User: The target is Secreted protein: MRGRTGYRVRAAGAAAGLLLAGAAHAASYEFVPAPQADLNRVYRVDKATGEVISCQYGLQENTIGTTLCFGPGEGAGPQAPSEYGLVASRHLREAGVFRVNHRTGAMSICYVLDDAVVCTPQGNAGSEAPRTGAAPTPATKP

The starting minibinder is: FTVESVGIEPEDLEAFLAAIRKARKSPSLGERLRLQIMMLETLRDKYGVTSQEAEFVVRKLSK

Modelled complex:
């Protein structure tokens, strides 16, 4: 039935049939609040790409009553396609969240820096992970 | 709420501005984050501001 139209024949009739745009699947997101109770911030990850953004309530002079959002910056843009998520630690003084790769087990921590979300390079638990972006020792007060 | 209302000591303000300048010149993401975290912790711990207020102060000082 359908084979009659021969699409290689001067696709003139096919142009009337519409170009099929590659179907963009609906993006799927996960939302996790920052662990600090006095920081009104939520992070969003694209579960397929690992892109991370963040939004919070505006407290500045020109942003009161608005949603202040920060786009992906260094390390927070799309990653290798996989299954990504966000995890917040239970450390109540932590402003960042972990981006996790459910397929590989890799984790990185994401923060807001200079009006953009940044995510550090991935580490693997139990290896000699560099101490990038980690706060030094004095922050261990109870 | 204003940066002036925090009452930041002159030595600390000078250190914050120096850290901001250093962060602007640094190519290392880890160093930029560490400098920001140090300023935010000092503001919360020494001056008793909330986390959100501390971030406002650092943004304001960054211009």

Advisor: All structures and binding effects here are computed estimates that would need confirming by experiment.

User: Binder Glu41, in helix 2, has no steady target contact. Does E41A make a weaker binder?

Advisor: Not weaker, just equivalent in the prediction. Ala41 makes no lasting contact either, so the starting design remains the incumbent, the best so far.

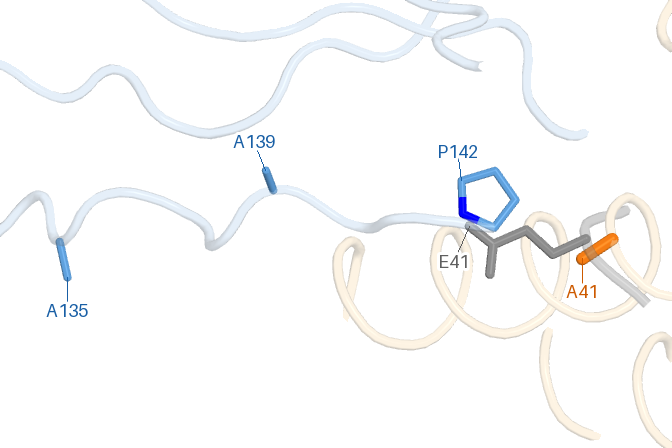
E41A near target Ala135, Ala139 and Pro142, with the old side chain gray, the new one orange and target residues blue. Dashes in these pictures mark polar contacts in a single prediction; the text goes by what most predictions agree on, which may be fewer bonds.

User: Binder Arg44, in helix 2, sits near the like-charged target Arg93, while Arg59, in helix 3, forms a salt bridge with target Asp115. Would R44M/R59F mature affinity?

Advisor: No, it erodes predicted affinity. Met44 only grazes target Gln36, and Phe59 skims target Gln60, Asp114 and Asp115. Losing the salt bridge may outweigh any relief from repulsion, though this mutant cannot separate the edits.

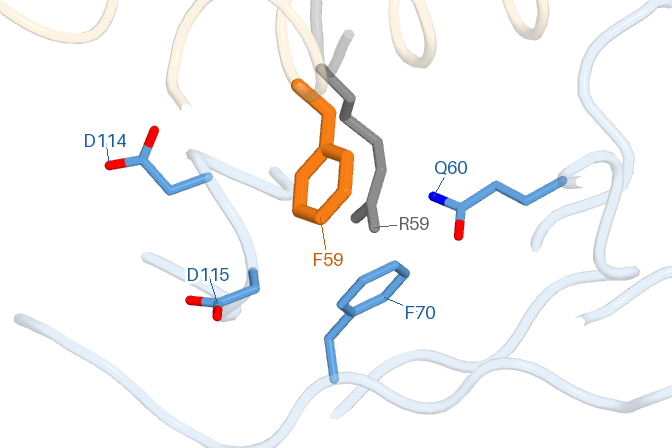
R59F with target Gln60, Phe70, Asp114 and Asp115.

User: Binder Ile37, in helix 2, rests against target Tyr111. Is I37F a downgrade?

Advisor: No, a predicted upgrade, and it becomes the incumbent. Phe37 keeps that contact and also reaches target Glu94, suggesting that the larger ring covers this patch better.

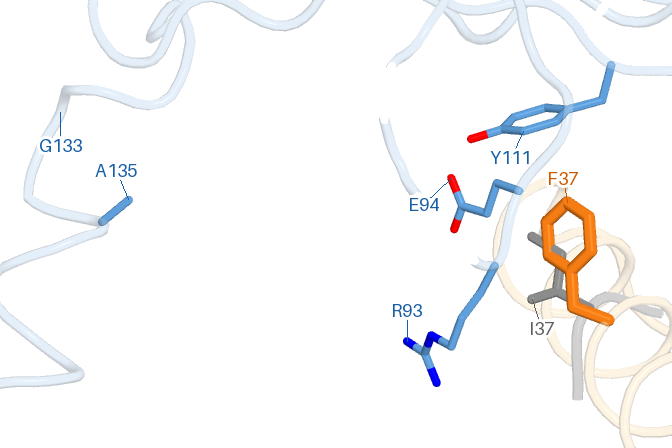
I37F with target Arg93, Glu94 and Tyr111.

User: Binder Phe56, in helix 3, lies against target Gln60. Does F56R tighten or loosen the complex?

Advisor: It loosens the modelled complex. Arg56 still meets target Gln60, but binder Thr50 loses its packing and Gln52 its backbone hydrogen bond with target Asp38. Binder Lys63 also loses a salt bridge to target Asp115, so the cost may be indirect.

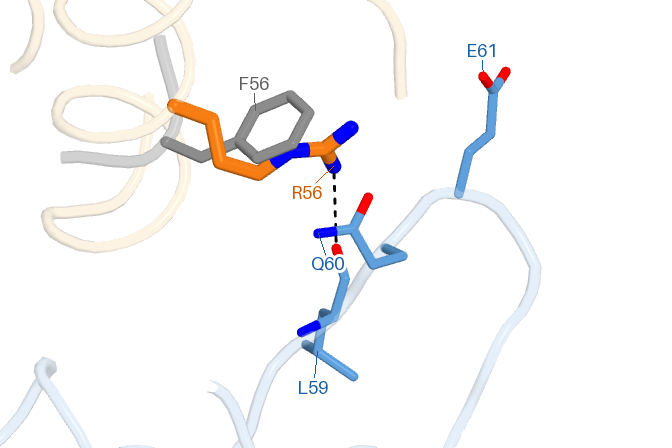
F56R with target Leu59, Gln60 and Glu61.

User: Binder Glu55, in helix 3, forms a salt bridge with target Arg41. Does E55R weaken binding?

Advisor: Yes, predicted binding is weaker. Arg55 touches target Leu39 and Arg41 and hydrogen-bonds to the target's Glu94 backbone, but this probably cannot repay turning a charge attraction into repulsion.

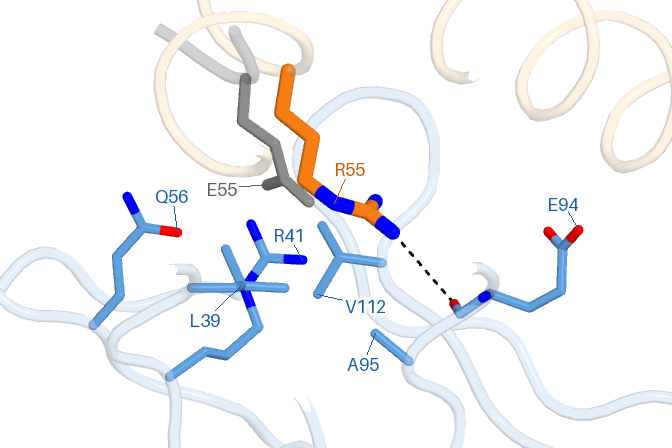
E55R with target Leu39, Arg41 and Glu94.

User: Binder Leu29, in helix 2, nestles against target Val118 and Thr120. Would L29N count as affinity-maturing?

Advisor: No, computed affinity falls steeply. No reliable bound arrangement emerges, so new contacts are unknown. Polar asparagine is plausibly a poor substitute for leucine's hydrophobic packing.

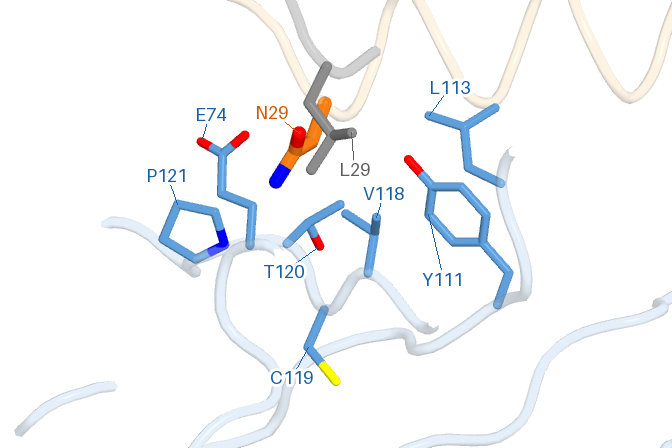
L29N with target Glu74, Val118 and Thr120.

User: Back at binder Phe56, beside target Gln60, is F56Y a downgrade from the incumbent?

Advisor: No, essentially a lateral move in the model. Tyr56 keeps that contact and hydrogen-bonds to target Glu61, while binder Lys63 loses its bridge to target Asp115. These may cancel, and Phe56 stays.

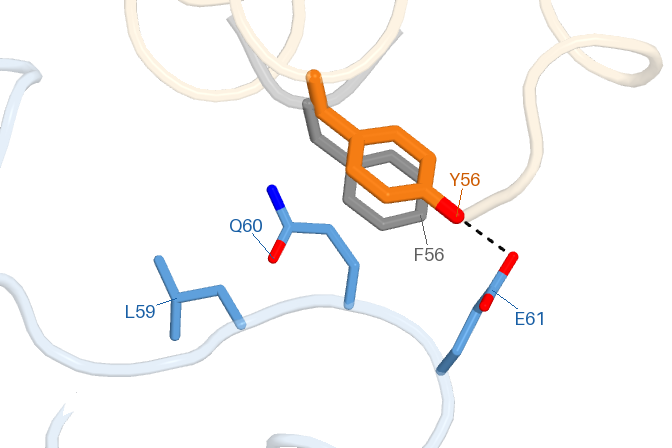
F56Y with target Leu59, Gln60 and Glu61.

User: In helix 2, binder Leu33 contacts target Tyr111, Leu113 and Val118. Binder Gln36 touches target Leu113 and hydrogen-bonds to the target's Val112 backbone. Does L33P/Q36Y tighten or loosen the complex?

Advisor: It greatly loosens the modelled complex, leaving the binder's placement uncertain. Proline may distort the helix, and tyrosine may forfeit the hydrogen bond, but neither edit can be singled out.

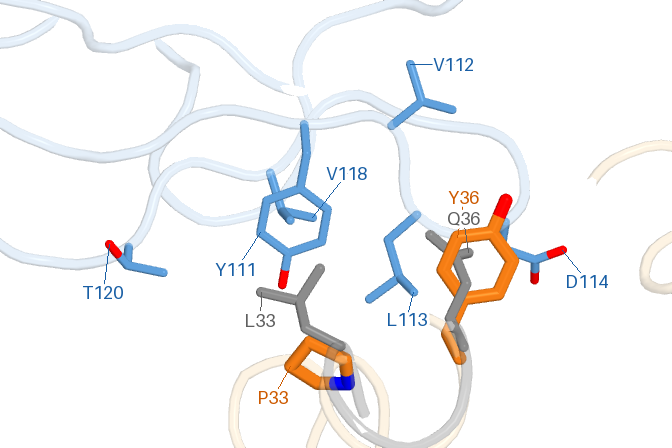
L33P/Q36Y with target Tyr111, Val112, Leu113 and Val118.

User: Binder Arg32, in helix 2, makes a salt bridge to target Glu74. Is the R32L mutant a weaker binder?

Advisor: Yes, it is predicted to be weaker. Leu32 settles against target Leu113, and binder Phe37 loses touch with target Glu94. Hydrophobic contact apparently cannot replace the charge pair.

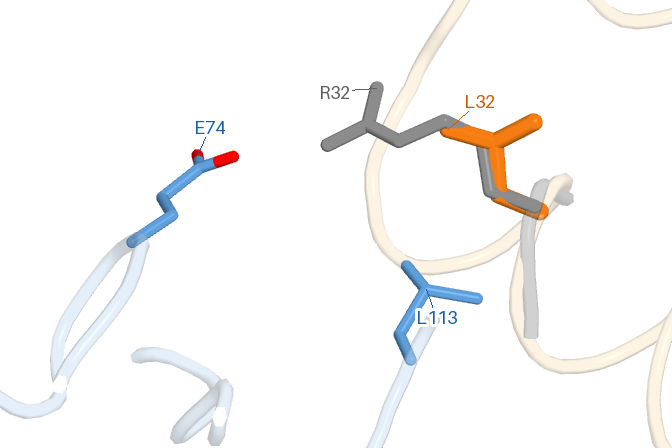
R32L with target Glu74 and Leu113.

User: In the incumbent, binder Glu41 and Glu55 form salt bridges with target Arg93 and Arg41, respectively. Would E41Q/E55D mature affinity?

Advisor: Yes, it matures predicted affinity, and both edits carry forward. Gln41 merely brushes target Glu94, while Asp55 keeps its bridge and adds a hydrogen bond to target Gln56. That bond may help, although this mutant alone cannot assign credit.

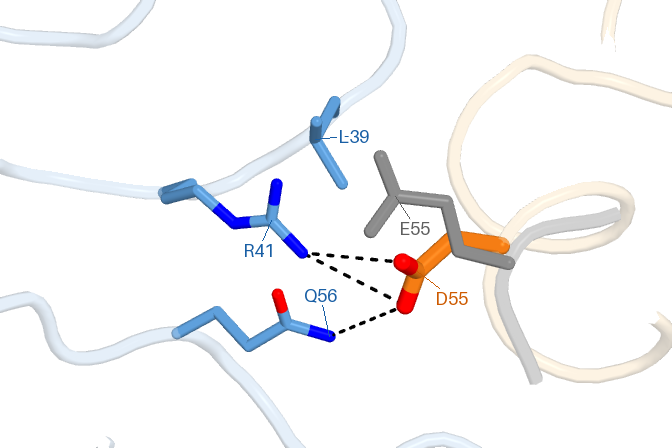
E55D with target Leu39, Arg41 and Gln56.

User: Binder Asp55 now engages target Arg41 and Gln56. Is reverting it with D55E a downgrade?

Advisor: Yes, a predicted downgrade. Glu55 retains the bridge but loses the hydrogen bond, and binder Phe1 and Phe56 leave target Leu59. With binder Gln41 unchanged, this isolates aspartate's benefit: its shorter reach seems to position the carboxylate better.

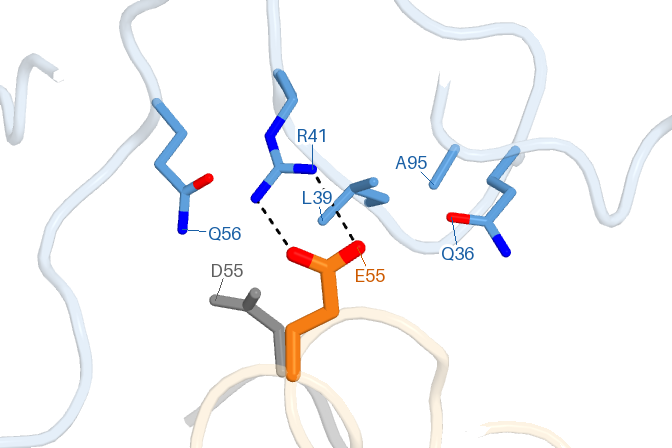
D55E with target Arg41 and Gln56.

User: Binder Lys63, at the C-terminus, currently has no stable target contact. Does K63R tighten or loosen the complex?

Advisor: Neither; modelled binding is about the same. Arg63 finds no steady partner either, which probably explains it, and Lys63 stays.

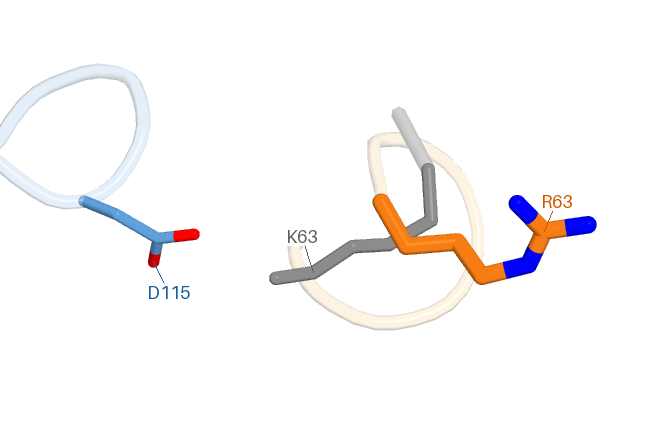
K63R with target Asp115.

User: Binder Leu29 touches target Glu74, Val118 and Thr120, and binder Arg32 pairs with that same glutamate. Does L29F/R32Q weaken binding?

Advisor: Yes, predicted binding is far weaker, with no dependable bound structure. The ring may crowd leucine's site while glutamine removes the charge, but their separate shares are unknown.

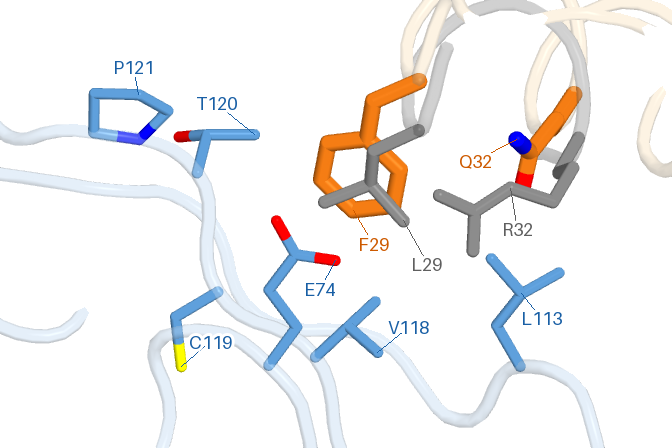
L29F/R32Q with target Glu74, Val118 and Thr120.

User: Binder Phe37 lies against target Glu94 and Tyr111. Binder Arg44 presses against the like-charged target Arg93 and bridges to target Glu94. Is F37Y/R44H affinity-maturing?

Advisor: No, it erodes computed affinity. Tyr37 hardly reaches target Arg93, His44 only skims target Asp38 and Arg93, and binder Asp55 loses its bond to target Gln56. Lost ring packing, the lost salt bridge or both could be responsible.

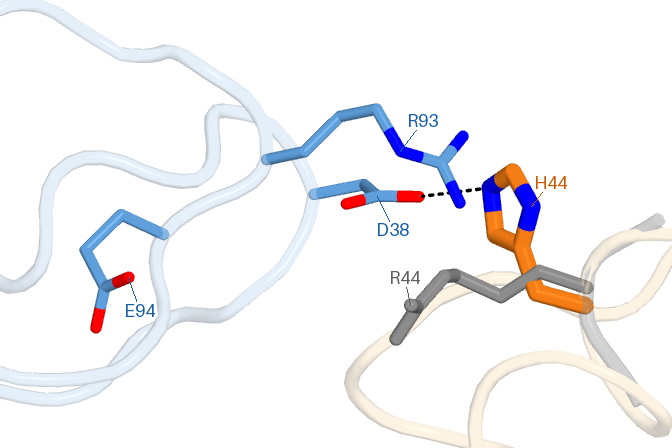
R44H with target Asp38, Arg93 and Glu94.

User: Binder Phe1, at the N-terminus, leans on target Leu59. Should F1R be considered a downgrade?

Advisor: No, the prediction is a lateral move, and Phe1 stays. Arg1 has no lasting contact, and binder Phe56 also leaves target Leu59, suggesting that this packing contributes little.

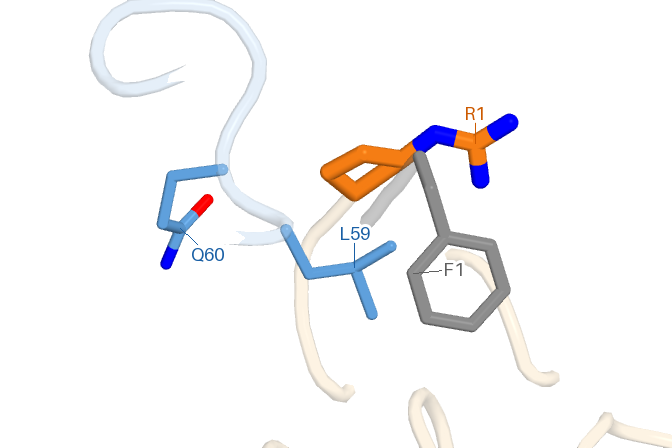
F1R with target Leu59 and Gln60.

User: Binder Arg59 now only brushes target Gln56, Leu68, Phe70 and Asp115. Does R59N tighten or loosen the complex?

Advisor: It loosens the modelled complex, although Asn59 hydrogen-bonds to target Asp115. The contacts do not readily explain this; arginine's length or charge may matter.

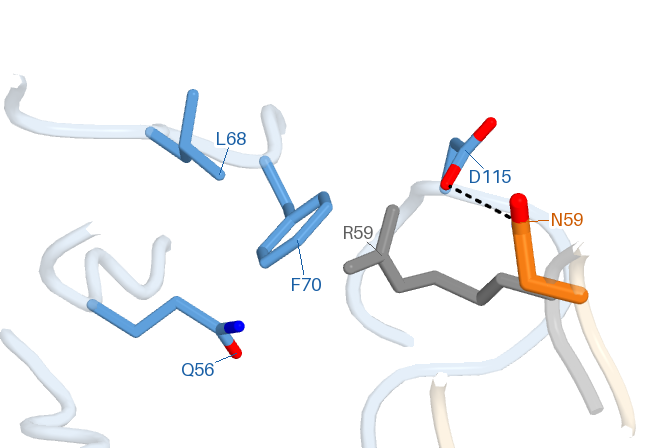
R59N with target Gln56, Leu68, Phe70 and Asp115.

User: Binder Gln36 hydrogen-bonds to the target's Val112 backbone and touches target Leu113. Does Q36L make a weaker binder?

Advisor: Yes, far weaker in the prediction. Leu36 preserves the packing, but its side chain cannot hydrogen-bond, which points to that bond as glutamine's main contribution.

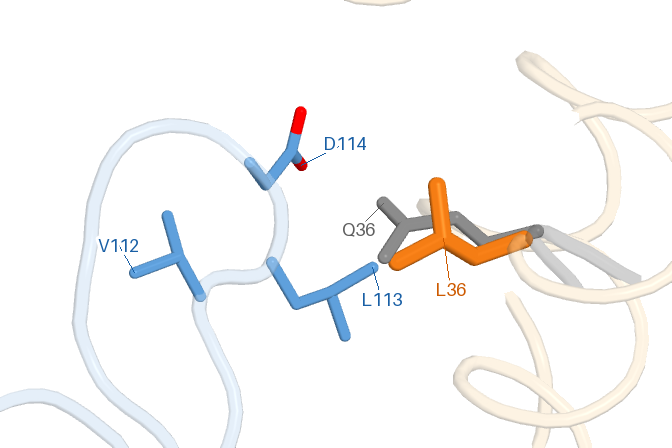
Q36L with target Val112, Leu113 and Asp114.

User: Binder Gln52, in helix 3, pairs backbone to backbone with target Asp38, touches target Leu39, and hydrogen-bonds to the target backbone at Asn40 and Tyr57. Would Q52N mature affinity?

Advisor: Yes, it matures predicted affinity and becomes the incumbent. Asn52 bonds to the backbone of target Leu39 instead of Asn40 and keeps the other contacts, while binder Ser51 gains packing against that leucine. The shorter amide probably fits this loop more closely.

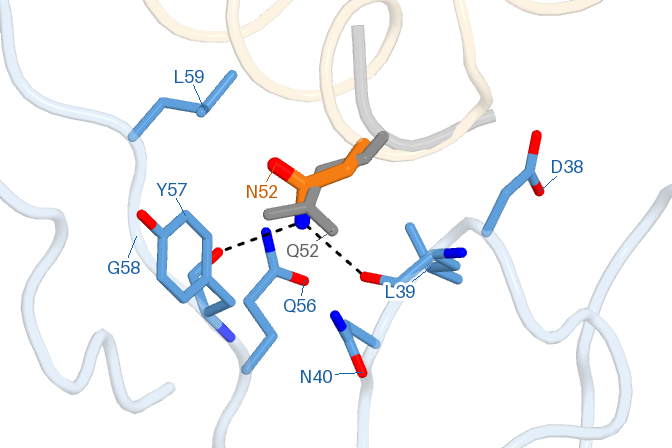
Q52N with target Asp38, Leu39, Asn40 and Tyr57.

User: Binder Asp45, in helix 2, forms a salt bridge with target Arg93. Is D45W a downgrade?

Advisor: Yes, a computed downgrade. Trp45 lies against that arginine without balancing its charge, the likely cost. Binder Asn52 also shifts its hydrogen bond from target Leu39 back to Asn40.

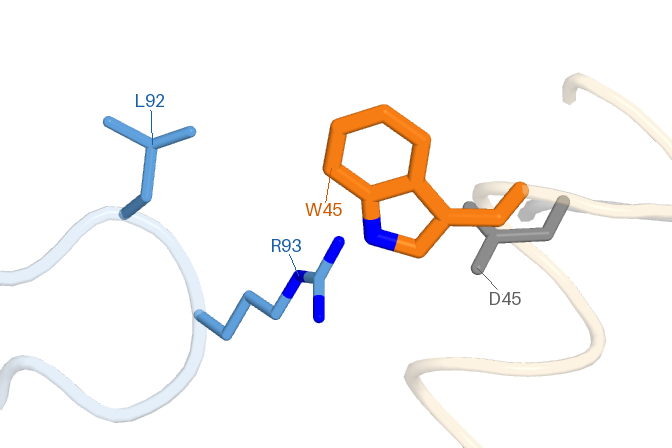
D45W with target Leu92 and Arg93.

User: Which design is best overall?

Advisor: The I37F/E41Q/Q52N/E55D mutant, which has a confidently modelled interface and is predicted to bind far better than the start: FTVESVGIEPEDLEAFLAAIRKARKSPSLGERLRLQFMMLQTLRDKYGVTSNEADFVVRKLSK

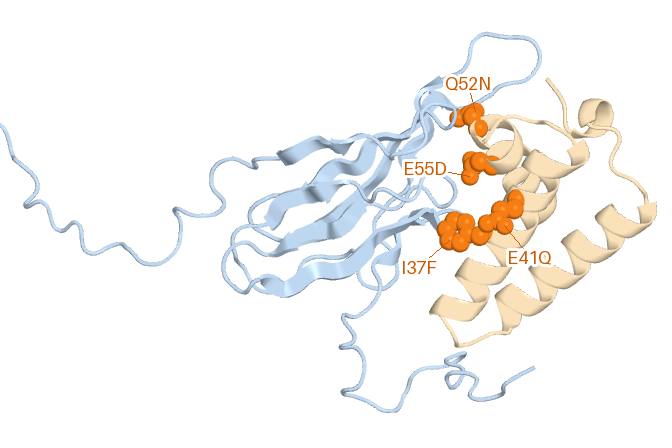
The whole final complex, with the target pale blue, the binder pale orange and side chains that differ from the start as orange spheres.

User: What does this target want from a binder?

Advisor: On binder helix 2, the predictions favor hydrophobic packing by Leu29, Leu33 and Phe37 across target Tyr111, Leu113, Val118 and Thr120, though Leu33 is never edited alone. Around these belong polar partners: Gln36 for the target's Val112 backbone, positive Arg32 for target Glu74, and negative Asp45 for target Arg93.

On helix 3, they favor short polar side chains, with Asn52 bonding to the target backbone and Asp55 engaging target Arg41 and Gln56. They also prefer an aromatic ring at binder position 56 and arginine at 59, while positions 1, 41 and 63 appear more tolerant.

They argue most strongly against putting a small polar residue at binder position 29, removing the hydrogen bond at 36, or making the combined edits L33P/Q36Y or L29F/R32Q. They also disfavor arginine at 55 or 56, and trading the salt bridges at 32 or 45 for packing alone.